Mutations in an antibody Fv directed at ribosomal protein uL24

The target is large ribosomal subunit protein uL24 from Mycobacterium ulcerans: MKVHKGDTVLVVSGKDKGAKGKVLQAYPERNRVLVEGVNRIKKHTAISTNQRGAKSGGIVTQEAPIHVSNVMVVDSDGKPTRIGYRVDEETGKRVRISKRNGKDIQA

The starting Fv, numbered sequentially along each chain (H: for heavy, L: for light, target residues unprefixed), is: VH: QVQLVQSGAEVKKPGASVKVSCKASGYTFIDDSINWMRQAPGQGLEWMGWIFIGSGRTKYADKFQGRVTFTLDTSISTAYMELSRLRSDDTAVYYCARGELDLIFVVDYWGQGTLVTVSS VL: DVVMTQSPLSLPVTLGQPASISCRSSQSLLARNGDNYLHWYLQKPGQSPQLLIYKASNRFSGVPDRFSGSGSGTDFTLKISRVEAEDVGVYYCMQDLEDPHTFGQGTKLEIK

A model of the two together, with the target as the first chain:
């Protein structure tokens, strides 16, 4: 999947169009991502009461996943980019880079 | 001066394909989008989709999904639209237009249009 | 799809008089960042469309100040304070908040 946890993305359609946010979670099998501050919805949760009588739950606002087709990965300059790769000499792992500016996608 | 110059008019038979070019100048062909629209004779405007120059990513309107392809040749600052399995109701003027990144892809400058006529 | 409805569809105007064009969307075009993703274009006879107003109220570079845009959410208006001969053509509103991007039917402005 092109979009990874920790990437910064630009939202390109829908009510959050123009927003940038960090990917909190990726769901590759469903082509969806959870983006900080994006697609916030109200969720009804069960109200519970603890031994002291305090209540928790009710209506909670939280991010909901959005389809990856609605976001673009941005580089360190905050601009959408194609993804390239380099090999990190210290770890031997492939590291994603911005083909636009040559820098790592996640600093 | 931003300018988008499109290829010339084409006459096609039903079932054929057409490829329209759109050459950009007067700005850096890197960060923006290219949108494609069409206008049938005497009719309004219809959005076909867009391609983002920076990522090469495309979005197509559902009506055209499976028949249209957008491509880029960044070495010559040119976008292409190919429409396949042409029908007589595909007769229209086809436009390319720039979506400006800093305004979040607002379409600002349009090409001159390319008439595609589909007739037996 | 977001349906864009313009009124009127035909607008004969006396030279030098004001003109007003309405655009209504089937759903709100107001994004959470406060921008309205509604734009106005003019297609003069025999020409391609040109941008007049972007994001509801912002005049594009080189557009005369007799053109102004207003509105938010679902109701938008383009105004021309004093119509000139070069203002003849078809005016379109367009939304790009939701895919597919959609245009109004057009308003044909003519000098009577």
């Amino acid at each position: 999947m092109k979009v990874h946890k920790g990437d910064t993305v630009l939202v390109v359609s829908g009510k959050d169009k123009g927003a940038k946010g960090k990917v909190l979670q990726a769901y590759p099998e469903r082509n969806r991502v959870l983006v900080e501050g994006v697609n916030r919805i109200k969720k009804h949760t069960a109200i519970s009461t603890n031994q002291r009588g305090a209540k928790s739950g009710g209506i909670v606002t939280q991010e909901a996943p959005i389809h990856v087709s609605n976001v673009m990965v941005v580089d360190s300059d905050g601009k959408p980019t194609r993804i390239g790769y380099r090999v990190d000499e210290e770890t031997g792992k492939r590291v994603r880079i911005s083909k636009r500016n040559g820098k790592d996608i996640q600093a | 001066q931003v300018q988008l110059v499109q290829s010339g008019a084409e006459v096609k038979k039903p079932g054929a394909s057409v490829k329209v070019s759109c050459k950009a100048s007067g700005y850096t062909f890197i960060d923006d989008s290219i949108n494609w629209m069409r206008q049938a004779p005497g009719q309004g405007l219809e959005w076909m989709g867009w391609i983002f120059i920076g990522s090469g990513r495309t979005k197509y309107a559902d009506k055209f999904q499976g028949r249209v392809t957008f491509t880029l040749d960044t070495s010559i600052s040119t976008a292409y639209m190919e429409l396949s399995r042409l029908r007589s109701d595909d007769t229209a003027v086809y436009y390319c237009a720039r979506g400006e990144l800093d305004l979040i892809f607002v379409v600002d400058y349009w090409g001159q249009g390319t008439l595609v006529t589909v007739s037996s | 799809d977001v349906v864009m409805t313009q009124s009127p569809l035909s607008l004969p105007v006396t030279l030098g008089q004001p003109a007003s064009i309405s655009c209504r969307s089937s759903q709100s075009l107001l994004a959470r960042n406060g921008d309205n993703y509604l734009h106005w274009y003019l297609q003069k006879p025999g020409q391609s469309p040109q941008l007049l107003i972007y994001k509801a109220s912002n005049r594009f570079s080189g557009v005369p100040d007799r053109f102004s845009g207003s509105g938010s959410g679902t109701d938008f208006t383009l105004k021309i304070s004093r119509v000139e001969a070069e203002d003849v053509g078809v005016y379109y509103c367009m939304q790009d908040l939701e895919d597919p991007h959609t245009f109004g039917q057009g308003t044909k402005l003519e000098i009577k």

All structures and binding effects are computed rather than measured, and may be mistaken.

The first variant combines H:phenylalanine 52 to asparagine, H:serine 55 to threonine, H:isoleucine 104 to aspartate and L:tyrosine 37 to phenylalanine, and its predicted interaction with the target is greatly weakened. In the parent, the best design so far, H:Phe52 rests against Met72 and Pro80, H:Ile104 against Lys17 and Gly18, and L:Tyr37 against Lys17. The variant cannot be placed reliably on the target. Making two hydrophobic contact residues polar is a plausible cause, but no mutation is isolated.

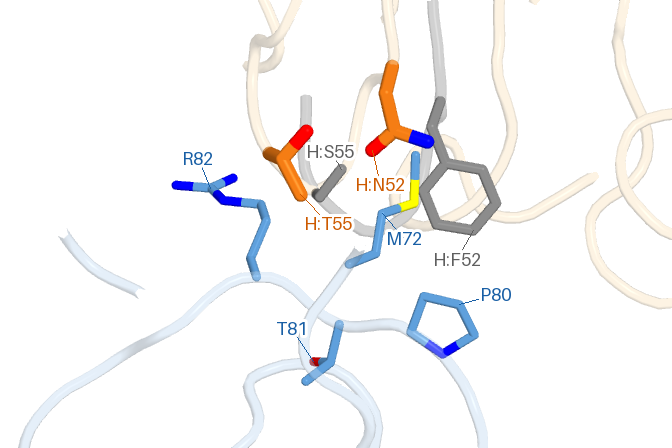
H:Phenylalanine 52 to asparagine and H:serine 55 to threonine, with old side chains gray, new ones orange, and target Met72, Pro80, Thr81 and Arg82 blue. The close-ups each come from a single predicted structure, whose polar contacts are dashed; some don't hold up in repeat predictions, and the text doesn't count them.

With H:tryptophan 50 to isoleucine and L:tyrosine 37 to tryptophan, predicted recognition is intact. The smaller H:Ile50 loses the contact with Met72, while L:Trp37 still lies against Lys17. H:Phe52 continues to cover Met72, which may make the loss tolerable. Only improvements are carried forward, so the parent stays.

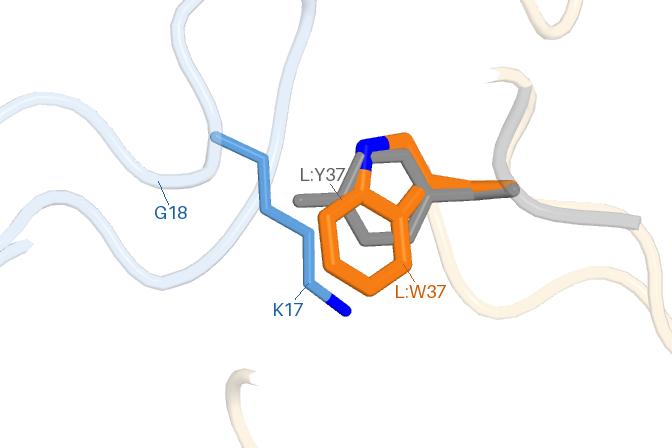
L:Tyrosine 37 to tryptophan, beside target Lys17 and Gly18.

For H:isoleucine 104 to glutamate, computed binding is sharply down. Isoleucine packs against Lys17 and Gly18, whereas glutamate scarcely reaches them and forms no salt bridge with the lysine. This CDR-H3 position probably suits a neutral side chain, since a partly buried carboxylate is costly to desolvate.

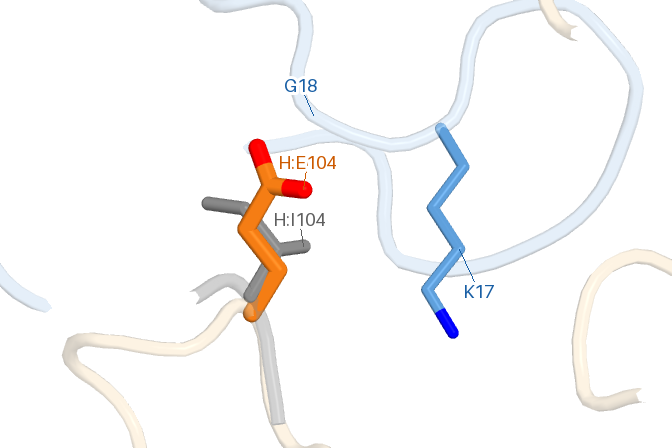
H:Isoleucine 104 to glutamate, beside target Lys17 and Gly18.

Against the parent, the H:glycine 56 to aspartate variant is predicted to be an equally good binder. Both residues only graze Arg82, so the added negative charge yields no salt bridge.

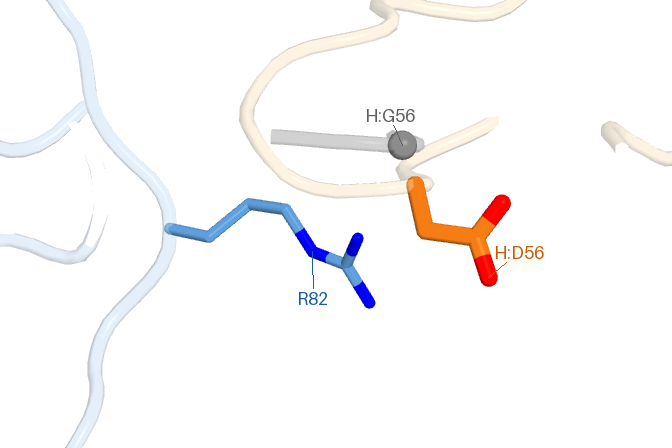
H:Glycine 56 to aspartate, near target Arg82.

After H:phenylalanine 52 to leucine, H:glycine 54 to valine, H:arginine 57 to threonine and L:arginine 32 to serine, modelled binding remains comparable. H:Leu52 keeps Met72 but releases Pro80, and H:Thr57 gives up hydrogen bonds to the backbone of Val68, Ser69 and Val71. L:Ser32 replaces a salt bridge to Asp16 with a hydrogen bond. H:Val54 adds packing against Met72, Thr81 and Arg82, which may offset these losses.

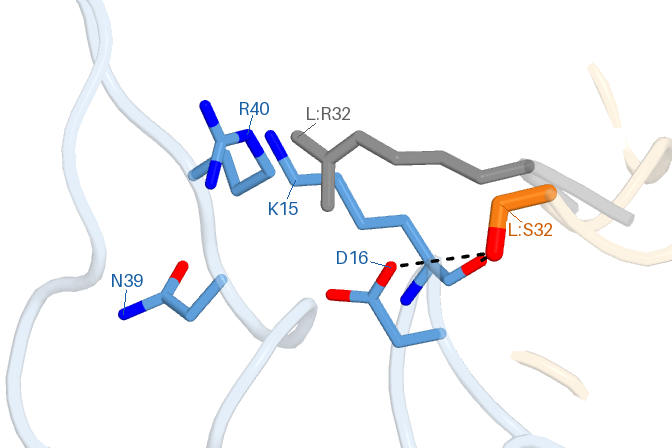
L:Arginine 32 to serine, with target Lys15, Asp16, Asn39 and Arg40.

Taken alone, L:tyrosine 37 to phenylalanine seems neutral for predicted binding. The ring still meets Lys17, suggesting that the hydroxyl contributes little in this parent.

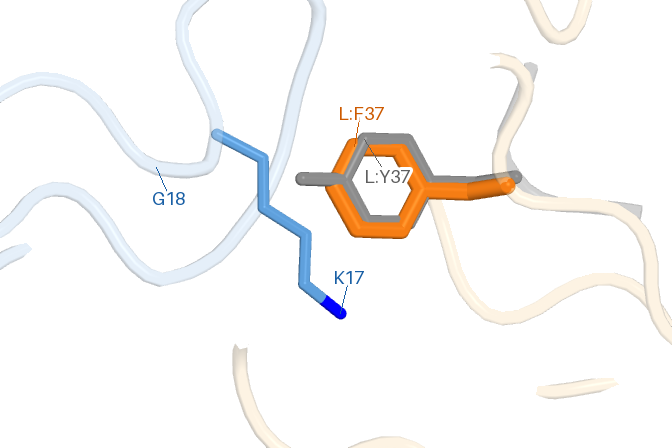
L:Tyrosine 37 to phenylalanine, beside target Lys17 and Gly18.

In the L:aspartate 99 to serine variant, the modelled interaction is preserved. Either side chain only brushes Ser13, so this CDR-L3 charge appears dispensable.

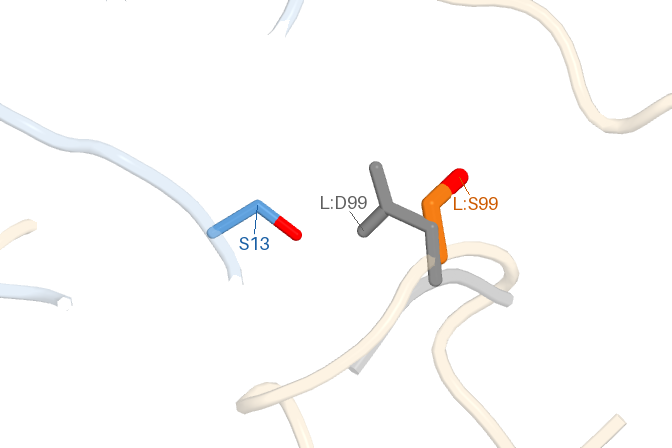
L:Aspartate 99 to serine, near target Ser13.

With L:tyrosine 37 to tryptophan on its own, recognition is expected to be intact. The indole lies against Lys17 as the smaller rings do. Lysine has a long aliphatic stem, which may explain why all three aromatics serve.

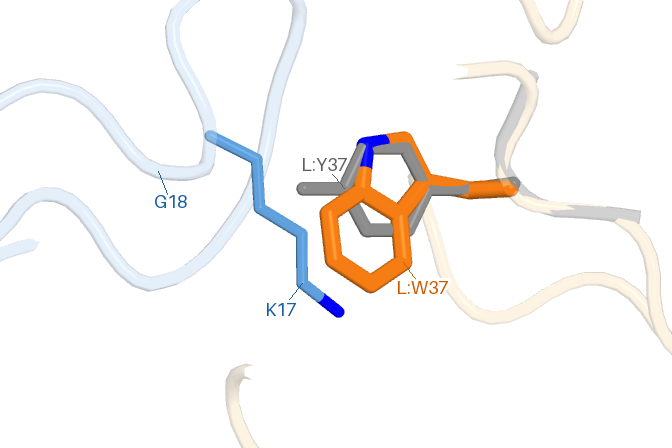
L:Tyrosine 37 to tryptophan, with target Lys17 and Gly18.

For H:phenylalanine 52 to tyrosine, computed binding is flat. The ring retains Met72 and Pro80, and the new residue hydrogen bonds to the Pro80 backbone. However, the backbone bond between H:Gly54 and Arg82 disappears, possibly cancelling the gain.

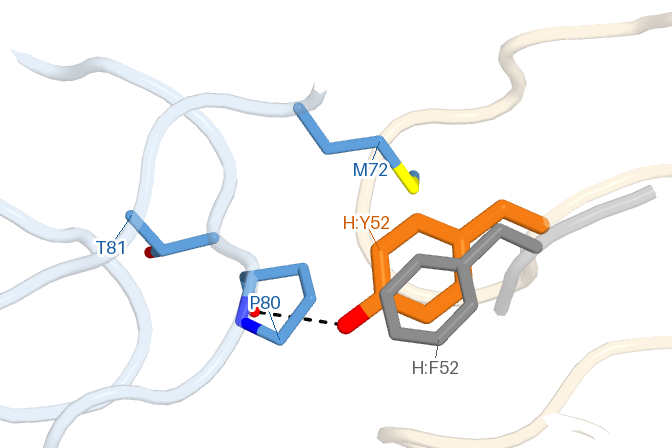
H:Phenylalanine 52 to tyrosine, with target Met72, Pro80 and Thr81.

Against the parent, the H:serine 55 to proline variant is predicted to be a slightly stronger binder. Serine hardly engages Thr81 and Arg82, whereas the proline ring sits against Met72, Pro80 and Thr81. Added nonpolar contact may explain the gain, although H:Asp31, already paired with Lys79, also acquires a salt bridge to Arg100. This variant becomes the parent.

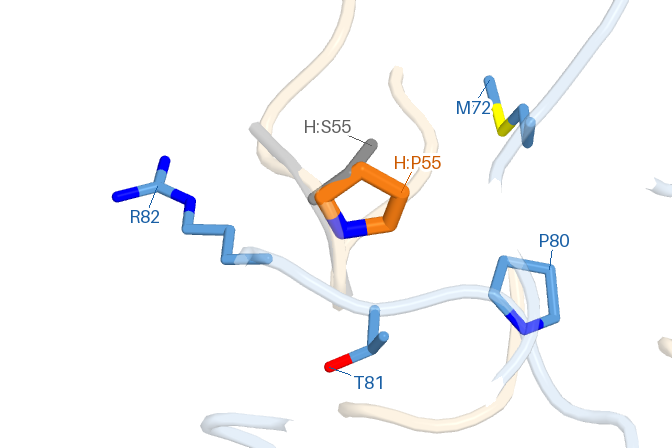
H:Serine 55 to proline, with target Met72, Pro80, Thr81 and Arg82.

After H:proline 55 to alanine, H:glutamate 100 to aspartate, H:leucine 101 to phenylalanine and H:isoleucine 104 to threonine, predicted binding improves slightly. H:Ala55 retains only Pro80 and H:Thr104 only Lys17, while neither acid at H:100 holds a lasting contact. H:Phe101 covers Lys79 and Pro80 as leucine does, perhaps more fully, but the contacts do not clearly explain the gain. All four mutations pass into the new parent.

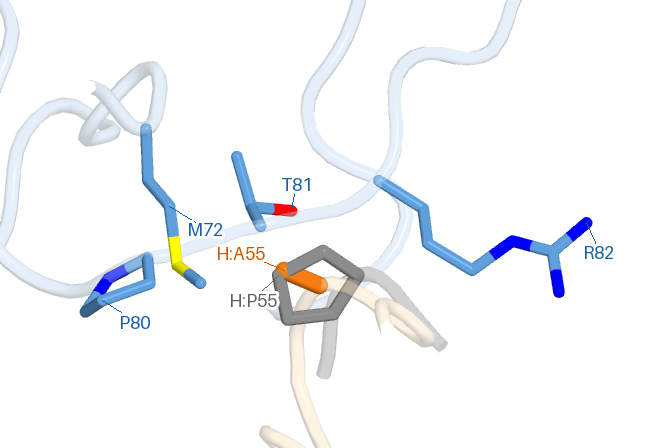
H:Proline 55 to alanine, with target Met72, Pro80, Thr81 and Arg82.

Together, H:alanine 55 to histidine, H:threonine 104 to glutamate, L:tyrosine 37 to tryptophan and L:aspartate 96 to glutamate seem to hurt predicted binding severely. No dependable model of the complex emerges. In the parent, three of these positions surround Lys17, with L:Asp96 supplying a salt bridge. H:Glu104 is the leading suspect, given its earlier effect alone, though a longer acid at L:96 or a bulkier residue beside Pro80 could contribute.

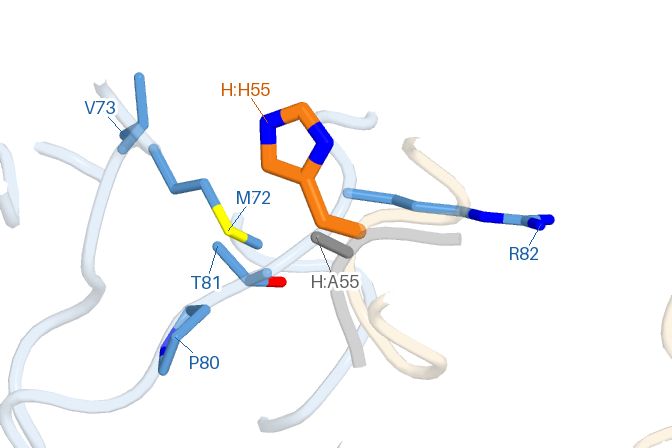
H:Alanine 55 to histidine, with target Met72, Val73, Pro80, Thr81 and Arg82.

In the variant with H:aspartate 31 to asparagine and H:glycine 54 to alanine, the computed interaction is weakened. H:Ala54 keeps the backbone hydrogen bond to Arg82, but the neutral H:Asn31 loses the salt bridges to Lys79 and Arg100. The missing charge is the likelier cause, although the added methyl group cannot be excluded.

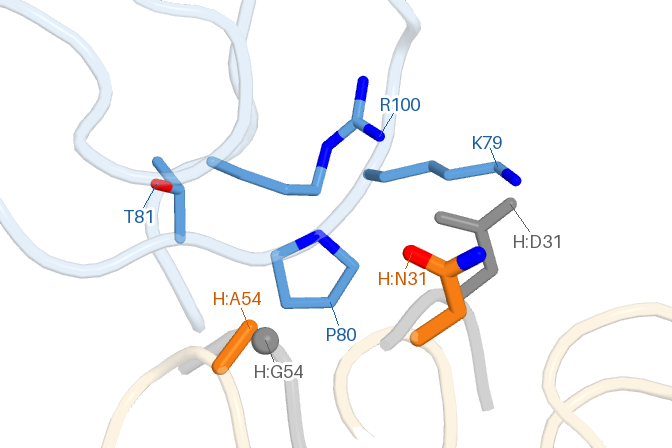
H:Aspartate 31 to asparagine and H:glycine 54 to alanine, with target Lys79, Pro80, Thr81 and Arg100.

With H:isoleucine 30 to threonine, H:alanine 55 to methionine, H:glycine 56 to arginine and L:tyrosine 37 to phenylalanine, predicted recognition is poorer. H:Met55 extends to Met72 and Thr81, H:Arg56 meets the like-charged Arg82, and L:Phe37 stays against Lys17. Meanwhile, Arg100 loses both the packing from H:Ile30 and the salt bridge from H:Asp31. This loosening of CDR-H1 may outweigh the new contacts.

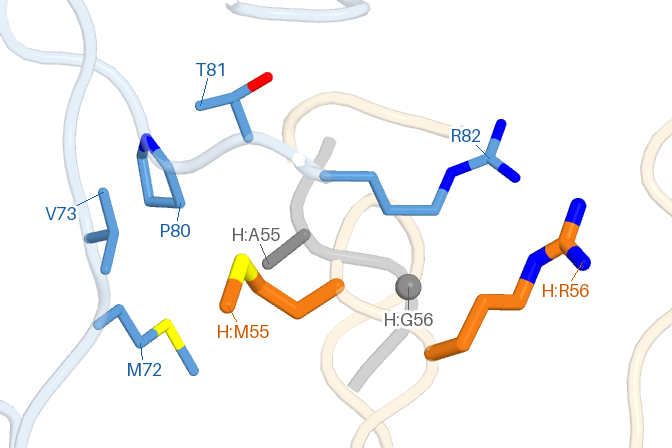
H:Alanine 55 to methionine and H:glycine 56 to arginine, with target Met72, Pro80, Thr81 and Arg82.

For H:phenylalanine 52 to leucine with H:arginine 57 to methionine, modelled binding is flat. H:Leu52 keeps Met72 and exchanges Val12 for Pro80. H:Met57 also stays against Met72 but loses the arginine's hydrogen bonds to the backbone of Ser69 and Val71. New bonds from H:Lys59 to Ser13 and the Ser69 backbone may compensate.

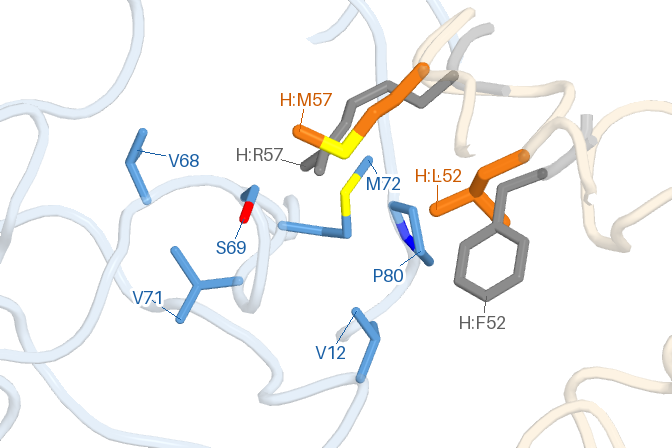
H:Phenylalanine 52 to leucine and H:arginine 57 to methionine, with target Val12, Ser69, Val71, Met72 and Pro80.

Against the parent, the variant with H:glycine 56 to arginine and L:tyrosine 37 to phenylalanine is predicted to be the stronger binder. H:Arg56 packs against Arg82, which glycine hardly reaches; arginines can stack despite their like charges. L:Phe37 keeps its packing against Lys17 but loses a hydrogen bond to that residue's backbone. Its earlier neutrality points toward H:Arg56, though that comparison involves a different parent. The same pair fares worse alongside H:Thr30 and H:Met55, implicating one or both of those residues. H:Arg56 and L:Phe37 are carried forward.

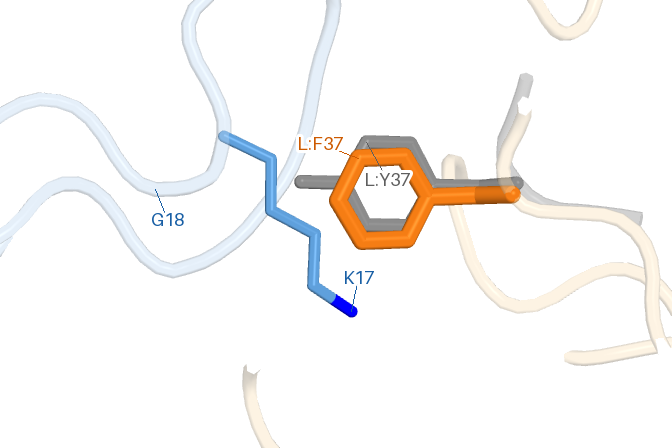
L:Tyrosine 37 to phenylalanine, with target Lys17 and Gly18.

This last variant is the best overall, with a confidently modelled interface and far better predicted binding than the starting Fv. It carries H:Ala55, H:Arg56, H:Asp100, H:Phe101, H:Thr104 and L:Phe37: VH: QVQLVQSGAEVKKPGASVKVSCKASGYTFIDDSINWMRQAPGQGLEWMGWIFIGARRTKYADKFQGRVTFTLDTSISTAYMELSRLRSDDTAVYYCARGDFDLTFVVDYWGQGTLVTVSS VL: DVVMTQSPLSLPVTLGQPASISCRSSQSLLARNGDNFLHWYLQKPGQSPQLLIYKASNRFSGVPDRFSGSGSGTDFTLKISRVEAEDVGVYYCMQDLEDPHTFGQGTKLEIK

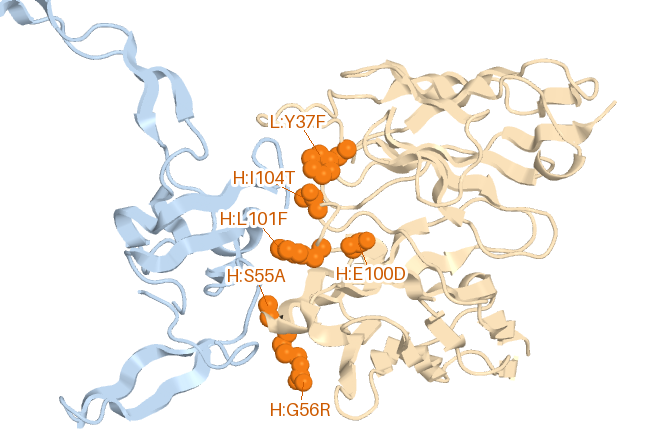
The final complex, with the target pale blue, the binder pale orange and side chains that differ from the start as orange spheres.

The predictions favor a binder that holds two regions of uL24. At the loop from Gly14 to Lys17, they favor an aromatic ring at L:37 and a neutral residue such as isoleucine or threonine at H:104, both against Lys17. Salt bridges from L:Asp96 to Lys17 and from L:Arg32 to Asp16 accompany this packing, as does a backbone bond from L:Leu97 to Gly14.

Across Met72, Lys79 to Arg82, and Arg100, they favor aspartate at H:31 and hydrophobic or aromatic side chains at H:30, H:52 and H:101. A compact nonpolar residue suits H:55, and arginine appears to suit H:56, although several of these preferences rest on combined mutations. The clearest thing to avoid is an acid at H:104, present in every variant with a large predicted loss. Giving up the CDR-H1 contacts with Lys79 and Arg100 also looks costly. Although this surface is basic, the predictions support negative charge mainly where it forms a salt bridge.